The binder, an antibody Fv, covers a patch of universal stress protein UspA from Rhodospirillales where helices, strands and loops meet, mixing charged side chains with polar and hydrophobic ones. Nothing here was measured: structures and binding effects alike are computational predictions.

Target sequence: MYKDILLAIDIDDKSSWTASAPIAIELAEKFGATLHVMVVIPTFGSSLVANFFPKGYEKKTMEEAAARLHTWTKANIPSGIKKQHIVGHGRVYEEILRGAKETDCDLIILCDRRTDADMLGHNADKVAHQAKQSVLIVRH

Starting design: VH: QVQLVQSGAEVKKPGSSVKVSCKASGGTAIFITYHWVRQAPGQGLEWIGRISVYNGRINYNQKFKGRATITADKSTSTAYMELSSLRSEDTAVYYCARSEYKDIKVSEYWGQGTLVTVSS VL: QIQLTQSPSSLSASVGDRVTITCSASSSLNFLYWYQQKPGKAPKAWIYYITELASGVPSRFSGSGSGTDYTLTISSLQPEDFATYYCQQDDDPPVTFGGGTKVEIK

Predicted complex (target, then binder):
């Protein structure tokens, strides 16, 4: 059934993965799937904000995110599951779509982090509407 | 930094087959896709199919399904496209393109093209 | 299958002119790509993901668009920009290309 599953998380926000990660693990074990674990570093908004950061900031931030993602997967994903690490940089929903496409995933799993009545489902909603793959939105 | 070298031009008779190779040098990406695209004289670009090397998945343009066979050999970094039951309208330059996804960047490289002429 | 219609099919412009090429898709796309091809040579990837310039592409090139309508713009045309430009989608198989836009320098 599913053979390449993308799990999108925010390491710094446990609510983004405490429900979705166990589900992704169970599905990966059931189907013998490779689990592609993805974090996205959001793009800074304006050119004025970008001008305040040292040259090379984005590369250093990406390397730090990758290291933290490797640590997170070692602690949270069973060693018997095939896994790959993806770090995206840009708009969250676009990077998820791009990563799933480029790694040929057939399922995308992400959490709908709704802590109030509006706006928190934006990335999950956009991924669900635009993805060509199956999307599993984990509610919390 | 990745170079793709394709096999040489071929002249074929109608009803025969052709197998074009595409050898890559360089590159360290895990996620690699080879595309095959052809261009008839004076015409635009037409996609034949692709192979995702990472997972072995192959997708064909339905126009060529049953006639086209796409393969790749990881050990030699070489992709192949074979087209059978050739017709005169298959006369074209056949290109391979290699898409690499590494460190969130996509890079795409094209071979020099292989002219296949189908004539009696 | 998704059809891509490019406009114009050809154009002539002077060095320094602003050039705009359009690509219209038969259905909505997530991503669109542009290629440059010079006579007798293979295509080169030019713009990925609507807006991302490929390595070595001059900043006078830009891509834009969403939904079904996409644009490649050259802000100040240079002699080396003489080529045919193709748009391409891979949202839904088969991968399809536009018919091309030939840019000629006056």
């Amino acid at each position: 059934m599913y053979k390449d599953i993308l799990l999108a998380i925010d390491i710094d926000d446990k609510s983004s993965w405490t429900a979705s990660a166990p589900i992704a693990i169970e599905l990966a074990e059931k189907f013998g799937a490779t689990l592609h674990v993805m974090v996205v570093i959001p793009t800074f908004g304006s050119s004025l904000v970008a001008n305040f950061f040292p040259k090379g900031y984005e590369k250093k931030t990406m390397e730090e995110a990758a290291a933290r993602l490797h640590t997170w997967t070692k602690a949270n994903i069973p060693s018997g599951i095939k896994k790959q690490h993806i770090v995206g940089h840009g708009r969250v929903y676009e990077e998820i779509l791009r990563g799933a496409k480029e790694t040929d995933c057939d399922l995308i799993i992400l959490c709908d982090r709704r802590t109030d009545a509006d706006m928190l489902g934006h990335n999950a909603d956009k991924v669900a509407h635009q993805a060509k793959q199956s999307v599993l939105i984990v509610r919390h | 930094q990745v170079q793709l070298v394709q096999s040489g031009a071929e002249v074929k008779k109608p009803g025969s087959s052709v197998k074009v190779s595409c050898k890559a040098s360089g590159g360290t990406a895990i996620f690699i896709t080879y595309h095959w695209v052809r261009q008839a004289p004076g015409q635009g670009l037409e996609w034949i199919g692709r192979i995702s090397v990472y997972n072995g998945r192959i997708n064909y343009n339905q126009k060529f399904k049953g006639r086209a066979t796409i393969t790749a050999d990881k050990s030699t970094s070489t992709a192949y496209m074979e087209l059978s039951s050739l017709r005169s309208e298959d006369t074209a330059v056949y290109y391979c393109a290699r898409s690499e996804y590494k460190d969130i960047k996509v890079s795409e490289y094209w071979g020099q093209g292989t002219l296949v002429t189908v004539s009696s | 299958q998704i059809q891509l219609t490019q406009s114009p099919s050809s154009l002539s412009a002077s060095v320094g002119d602003r050039v705009t090429i359009t690509c219209s898709a038969s259905s909505s796309l997530n991503f669109l790509y542009w290629y440059q091809q010079k006579p007798g040579k293979a295509p080169k990837a030019w713009i990925y993901y609507i807006t991302e310039l490929a390595s070595g592409v001059p900043s006078r090139f830009s891509g834009s668009g969403s939904g079904t309508d996409y644009t490649l713009t050259i802000s100040s045309l240079q002699p080396e920009d003489f080529a045919t430009y193709y748009c391409q989608q891979d949202d839904d198989p088969p991968v399809t290309f536009g018919g091309g836009t030939k840019v000629e320098i006056k």

Numbering is sequential along each chain and follows no antibody scheme. Binder residues carry the label VH or VL, and unlabelled residues belong to the target. At the start, VH spans His36, Gln84 and the stretch from Glu102 to Asp106, while VL faces Arg98, Lys101 and Lys132. Each variant is built on, and compared with, the best design so far, called the current lead.

## Variant 1: VH F31Y

VH F31Y adds a hydroxyl to a CDR-H1 ring resting on His36, Gln84 and Thr103. Against the target, this form is predicted to perform far better than the start, and it becomes the current lead. VH Tyr31 keeps the packing and hydrogen-bonds to His36, while VH Ile30 and VH Tyr54 now reach Gln84 and VH Tyr101 reaches Ile86. The hydroxyl probably anchors the ring and helps its neighbours settle.

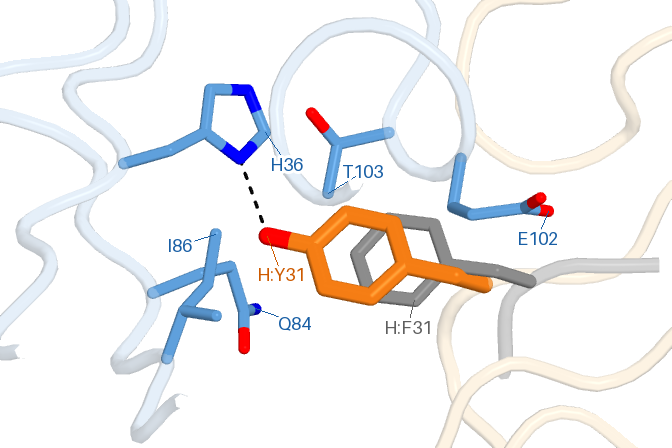
VH F31Y, with the old side chain gray, the new one orange, and target residues including His36, Gln84 and Thr103 blue. These views use one predicted model apiece and draw its polar contacts as dashes; some don't hold up in repeat predictions, and the text doesn't count them.

## Variant 2: VH Y54H + I104F + K105R

VH Tyr54 lies against Thr34, His36 and Gln84, VH Ile104 meets Met62, Val87 and Gly88, and VH Lys105 has no lasting contact. With histidine, phenylalanine and arginine in their places, the binder is expected to bind far less avidly. No reliable bound structure emerges, so contacts cannot show which mutation is responsible.

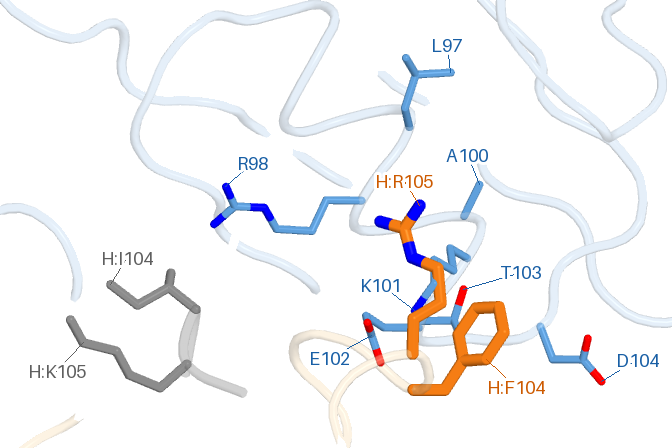
VH I104F + K105R, laid onto the earlier pose, with target Arg98, Lys101 and Glu102.

## Variant 3: VH Y31H

Histidine replaces VH Tyr31, which bonds to His36 and covers His36, Gln84 and Thr103. When it is introduced, the modelled complex is much weaker. VH His31 retains only Thr103, and neighbouring side chains let go of Gln84. Despite new hydrogen bonds elsewhere, the smaller ring seems unable to span this patch.

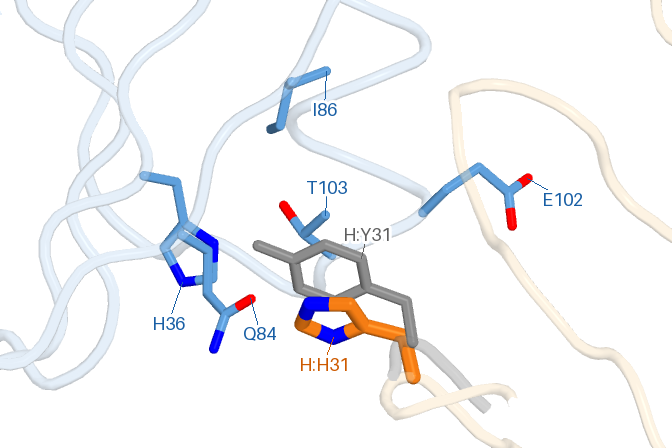
VH Y31H with target His36, Gln84 and Thr103.

## Variant 4: VL D90L

VL Asp90, in CDR-L3, forms a salt bridge with Lys101. Against the target, the D90L form is predicted to perform far worse than the current lead. Leucine only grazes the lysine. It resembles aspartate in shape but has no charge, which probably leaves Lys101 poorly compensated at the interface.

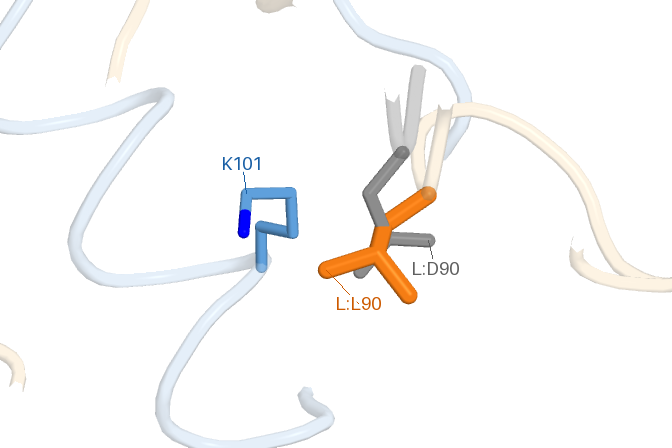
VL D90L with target Lys101.

## Variant 5: VH N55H + VH I104W + VL D91W

Rings replace VH Asn55, which hydrogen-bonds to Asp4 and Asp104, VH Ile104, which touches Met62, Val87 and Gly88, and VL Asp91, beside Lys132. With these mutations, the binder may well bind just as before, according to the prediction, and the current lead stays.

VH His55 bonds to Asp4 and the Thr103 backbone, VH Trp104 covers Met62, Gly88 and His89, and VL Trp91 extends to Leu97 and Gln130. The broader contact brings no net benefit, though opposing effects could be cancelling.

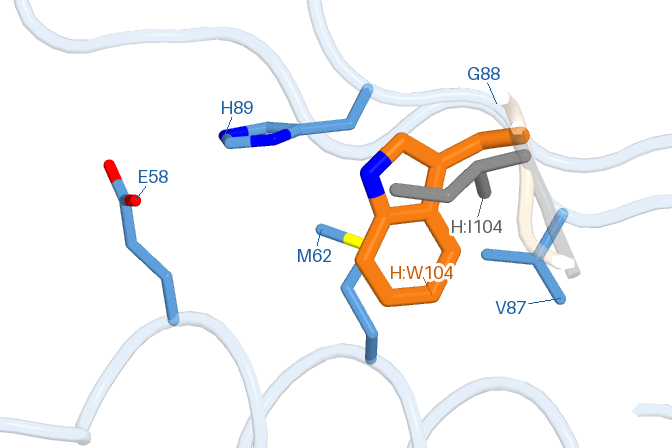
VH I104W with target Met62, Gly88 and His89.

## Variant 6: VH V106I + VL N30D

VH Val106 leans on Glu102, and VL Asn30 hydrogen-bonds to the Gln130 backbone. When isoleucine and aspartate are introduced, the computed complex is much weaker. VH Ile106 still meets Glu102, but VL Asp30 loses the bond, and VH Tyr54 shifts toward Thr103. Aspartate cannot donate a hydrogen bond as asparagine does, a plausible cause, although neither mutation is tested alone.

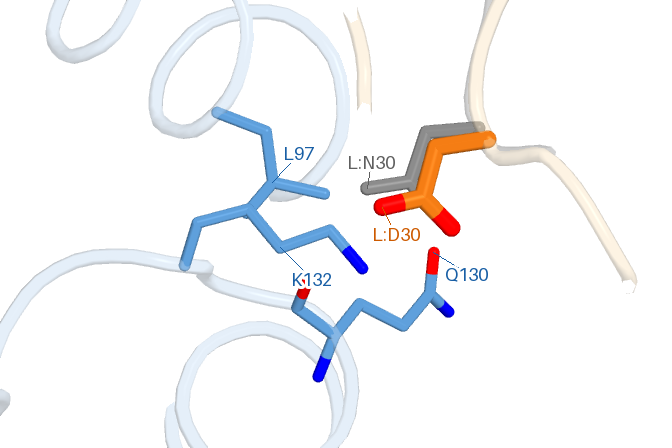
VL N30D with target Leu97, Gln130 and Lys132.

## Variant 7: VH Y101N

VH Tyr101, in CDR-H3, lies across Ile86, Gly99, Glu102 and Thr103. Against the target, the Y101N form is predicted to fare far worse than the current lead. It cannot be placed on the target with confidence. A small amide presumably cannot stand in for a ring that bridges strand and helix.

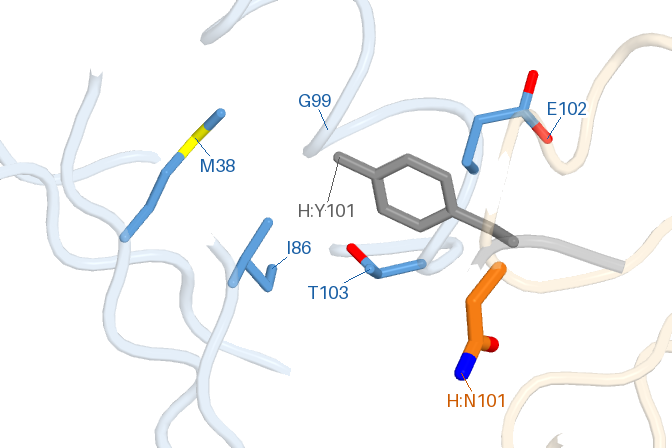
VH Y101N, laid onto the earlier pose, with target Ile86, Gly99, Glu102 and Thr103.

## Variant 8: VL Y49V

VL Tyr49, in CDR-L2, rests against Arg98 and hydrogen-bonds to Glu102. With Y49V, the binder is expected to bind less avidly. Valine still touches Arg98 but offers Glu102 nothing, and VH Tyr54 again moves toward Thr103. The missing reach and hydroxyl probably explain the decline.

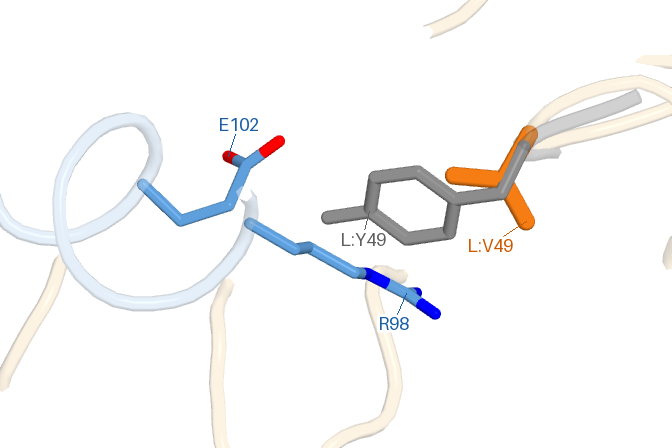
VL Y49V with target Arg98 and Glu102.

## Variant 9: VH Y31F + VH V106L + VL Y33F

VH Tyr31 bonds to His36, VH Val106 contacts Glu102, and VL Tyr33 just brushes Lys101 and Glu102. When both tyrosines become phenylalanine and the valine becomes leucine, the modelled complex is weaker. VH Phe31 keeps its packing but loses the His36 bond, and neighbouring contacts with Gln84 and Ile86 lapse. The other mutated sites change little. Given variant 1, the VH hydroxyl is the likeliest cause.

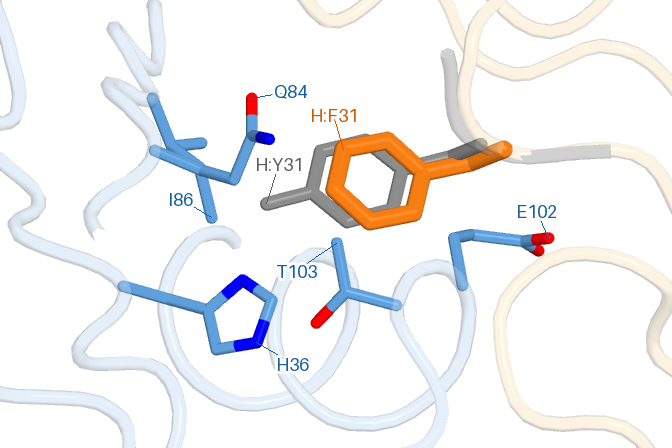
VH Y31F with target His36, Gln84, Ile86 and Thr103.

## Variant 10: VL Y33I + D92R

VL Tyr33 skims Lys101 and Glu102, while VL Asp92 forms a salt bridge with Lys132. Against the target, the Y33I + D92R form is predicted to perform on a par with the current lead, which is kept. VL Ile33 has no stable contact, and VL Arg92 scarcely reaches Lys132. That salt bridge seems to be worth little, perhaps because water screens it.

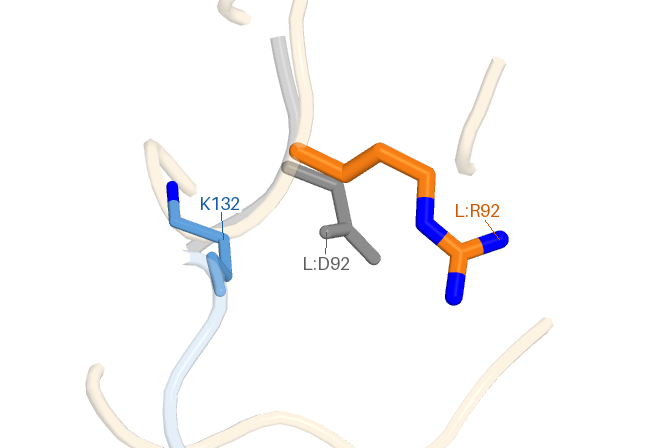
VL D92R with target Lys132.

## Variant 11: VH Y54G + I104G

Glycine replaces VH Tyr54, on Thr34, His36 and Gln84, and VH Ile104, on Met62, Val87 and Gly88. With both mutations, the binder is expected to bind more avidly, and it becomes the current lead.

VH Gly54 makes no persistent contact, but VH Gly104 forms a backbone-to-backbone hydrogen bond with Val87. VH Tyr31 gains Ile86, while VH Ile30 leaves Gln84. Glycine may let CDR-H3 approach the target strand more closely, though the gain belongs to the pair.

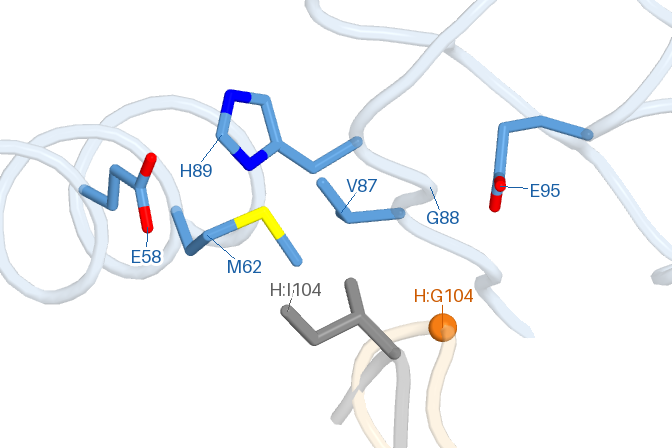
VH I104G with target Met62, Val87 and Gly88.

## Variant 12: VH R57S + VL D90H

VH Arg57 forms salt bridges with Asp4, Asp104 and Asp106, and VL Asp90 pairs with Lys101. When serine and histidine are introduced, the computed complex is far weaker. VH Ser57 hydrogen-bonds to Asp104 and VL His90 touches Lys101, but their salt bridges are gone. Lost charge pairing is the likely reason, consistent with variant 4, although each mutation's share is unknown.

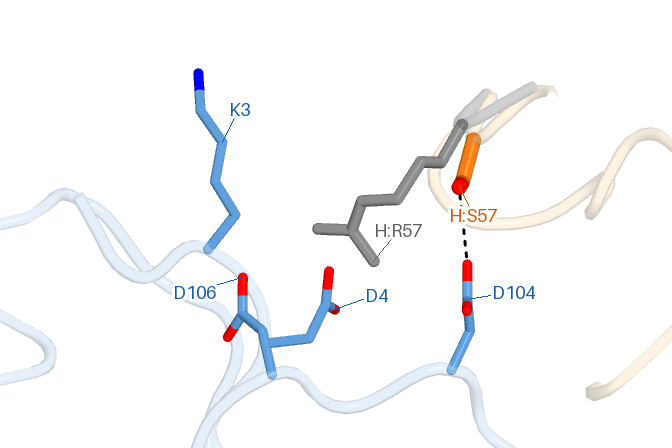
VH R57S with target Asp4, Asp104 and Asp106.

## Variant 13: VL D91E

VL D91E lengthens an acidic side chain lying against Lys132. Against the target, this form is predicted to match the current lead, and it is not carried forward. Glutamate keeps the same contact. The VL Asp92 salt bridge and a hydrogen bond from VL Tyr33 to Lys101 both disappear, suggesting that neither is essential.

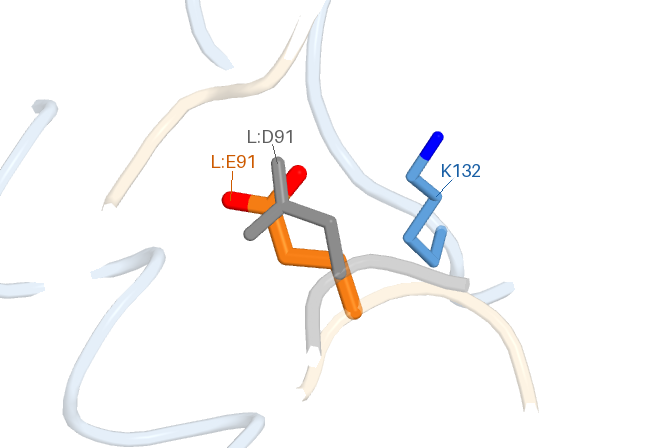
VL D91E with target Lys132.

## Variant 14: VL Y49E + D91Q

VL Tyr49 engages Arg98 and Glu102, and VL Asp91 touches Lys132. With glutamate and glutamine there, the binder is expected to bind far less avidly. Neither new residue holds a contact, the binder shifts on the target, and VL Glu52 loses its salt bridge to Arg98. Trading a ring for a negative charge near Glu102 may drive this, but that mutation is not isolated.

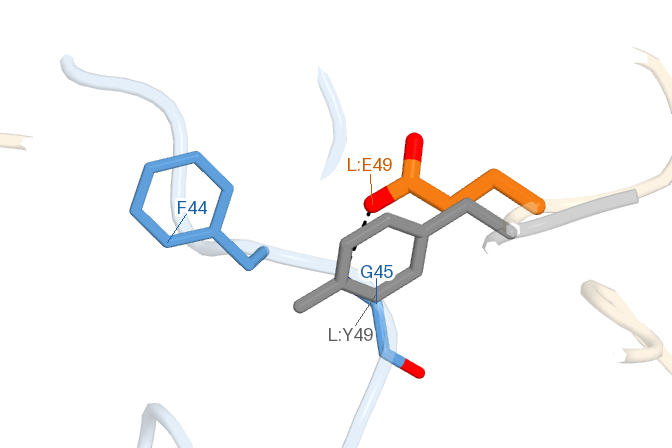
VL Y49E, with the old binder laid onto the new pose, and target Phe44 and Gly45.

## Variant 15: VH Y31L

VH Tyr31 now covers His36, Gln84, Ile86 and Thr103, still bonding to His36. When leucine is introduced, the modelled complex is much weaker. VH Leu31 reaches only Thr103. Hydrophobicity alone appears insufficient at a site that suits a long, flat ring with a polar tip.

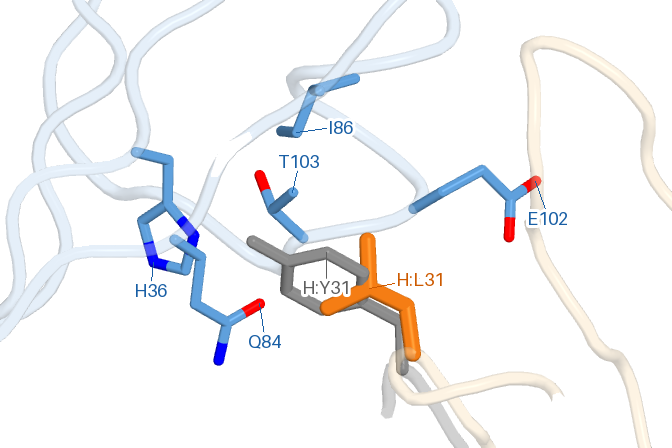
VH Y31L with target His36, Gln84, Ile86 and Thr103.

## Variant 16: VH G54H + VH S99H + VL Y33L

VH Gly54 has no regular partner, VH Ser99 hardly reaches Glu102, and VL Tyr33 hydrogen-bonds to Lys101. Against the target, the form with both histidines and the leucine is predicted to perform better, and it becomes the current lead.

VH His54 rests on Thr103 and bonds to its backbone, VH His99 packs against and bonds to Glu102, and VH Ile30 regains Gln84. VL Leu33 loses contact, and the VL Asp92 salt bridge lapses. The histidine contacts plausibly outweigh these losses, though no single mutation can be credited.

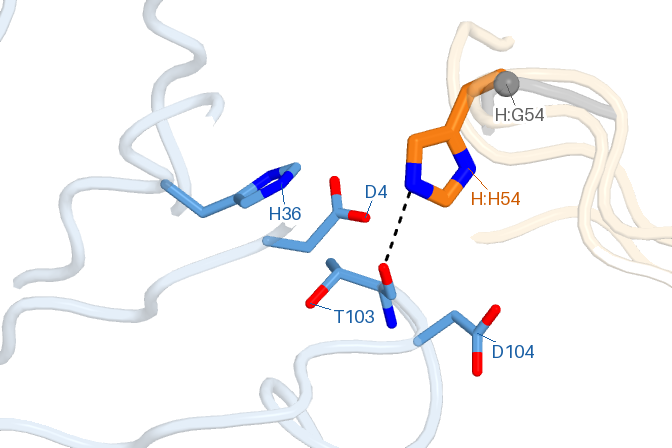
VH G54H with target His36, Thr103 and Asp104.

## Variant 17: VH N55Y

VH Asn55, in CDR-H2, hydrogen-bonds to Asp4 and Asp104. With N55Y, the binder is expected to bind far less avidly than the current lead. No dependable bound arrangement is found, so any explanation is tentative: tyrosine may be too long for a site that accommodates histidine in variant 5.

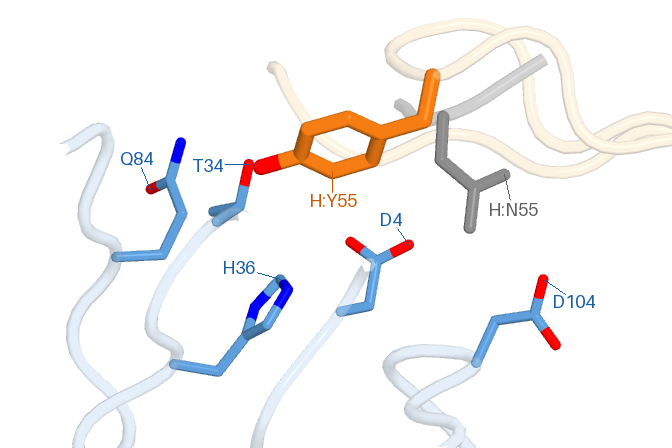
VH N55Y, laid onto the earlier pose, with target Asp4, His36 and Asp104.

## The final design and what the target favors

The best design overall is variant 16, predicted to bind far better than the start. Relative to the start, it carries VH F31Y + Y54H + S99H + I104G and VL Y33L.

Final sequence: VH: QVQLVQSGAEVKKPGSSVKVSCKASGGTAIYITYHWVRQAPGQGLEWIGRISVHNGRINYNQKFKGRATITADKSTSTAYMELSSLRSEDTAVYYCARHEYKDGKVSEYWGQGTLVTVSS VL: QIQLTQSPSSLSASVGDRVTITCSASSSLNFLLWYQQKPGKAPKAWIYYITELASGVPSRFSGSGSGTDYTLTISSLQPEDFATYYCQQDDDPPVTFGGGTKVEIK

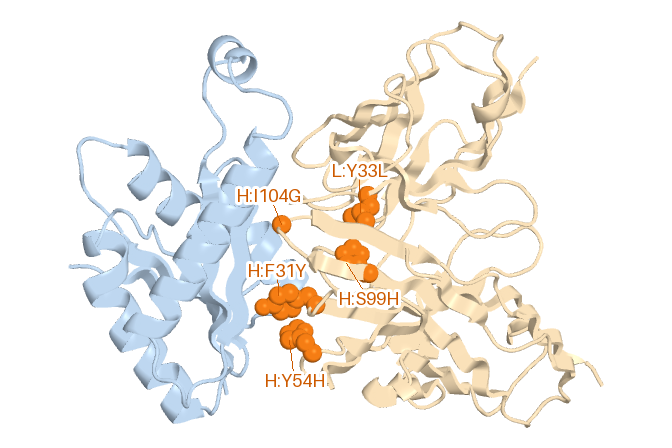
The whole final complex, with the target pale blue, the binder pale orange, and side chains that differ from the start as orange spheres.

The predictions favor an interface built on tyrosines. The clearest case is VH Tyr31, whose ring and hydroxyl serve His36 better than phenylalanine, histidine or leucine. VH Tyr101 spans Ile86 and the helix around Glu102, and VL Tyr49 engages both Arg98 and Glu102. They also favor complementary charges: VL Asp90 opposite Lys101 and, on less direct evidence, VH Arg57 among Asp4, Asp104 and Asp106.

Around this core, compact hydrogen-bond donors appear to suit VH 55 and VL 30. Glycine at VH 104, pairing with the Val87 backbone, and histidines at VH 54 and VH 99 are favored within the combinations tried. VL 33, VL 91 and VL 92 look more tolerant of change.

The predictions argue against shrinking the core tyrosines, neutralizing the partner of Lys101, or putting tyrosine at VH 55. Added bulk alone promises little, whereas side chains matching the target's local shape, charge and hydrogen-bonding groups are expected to do best.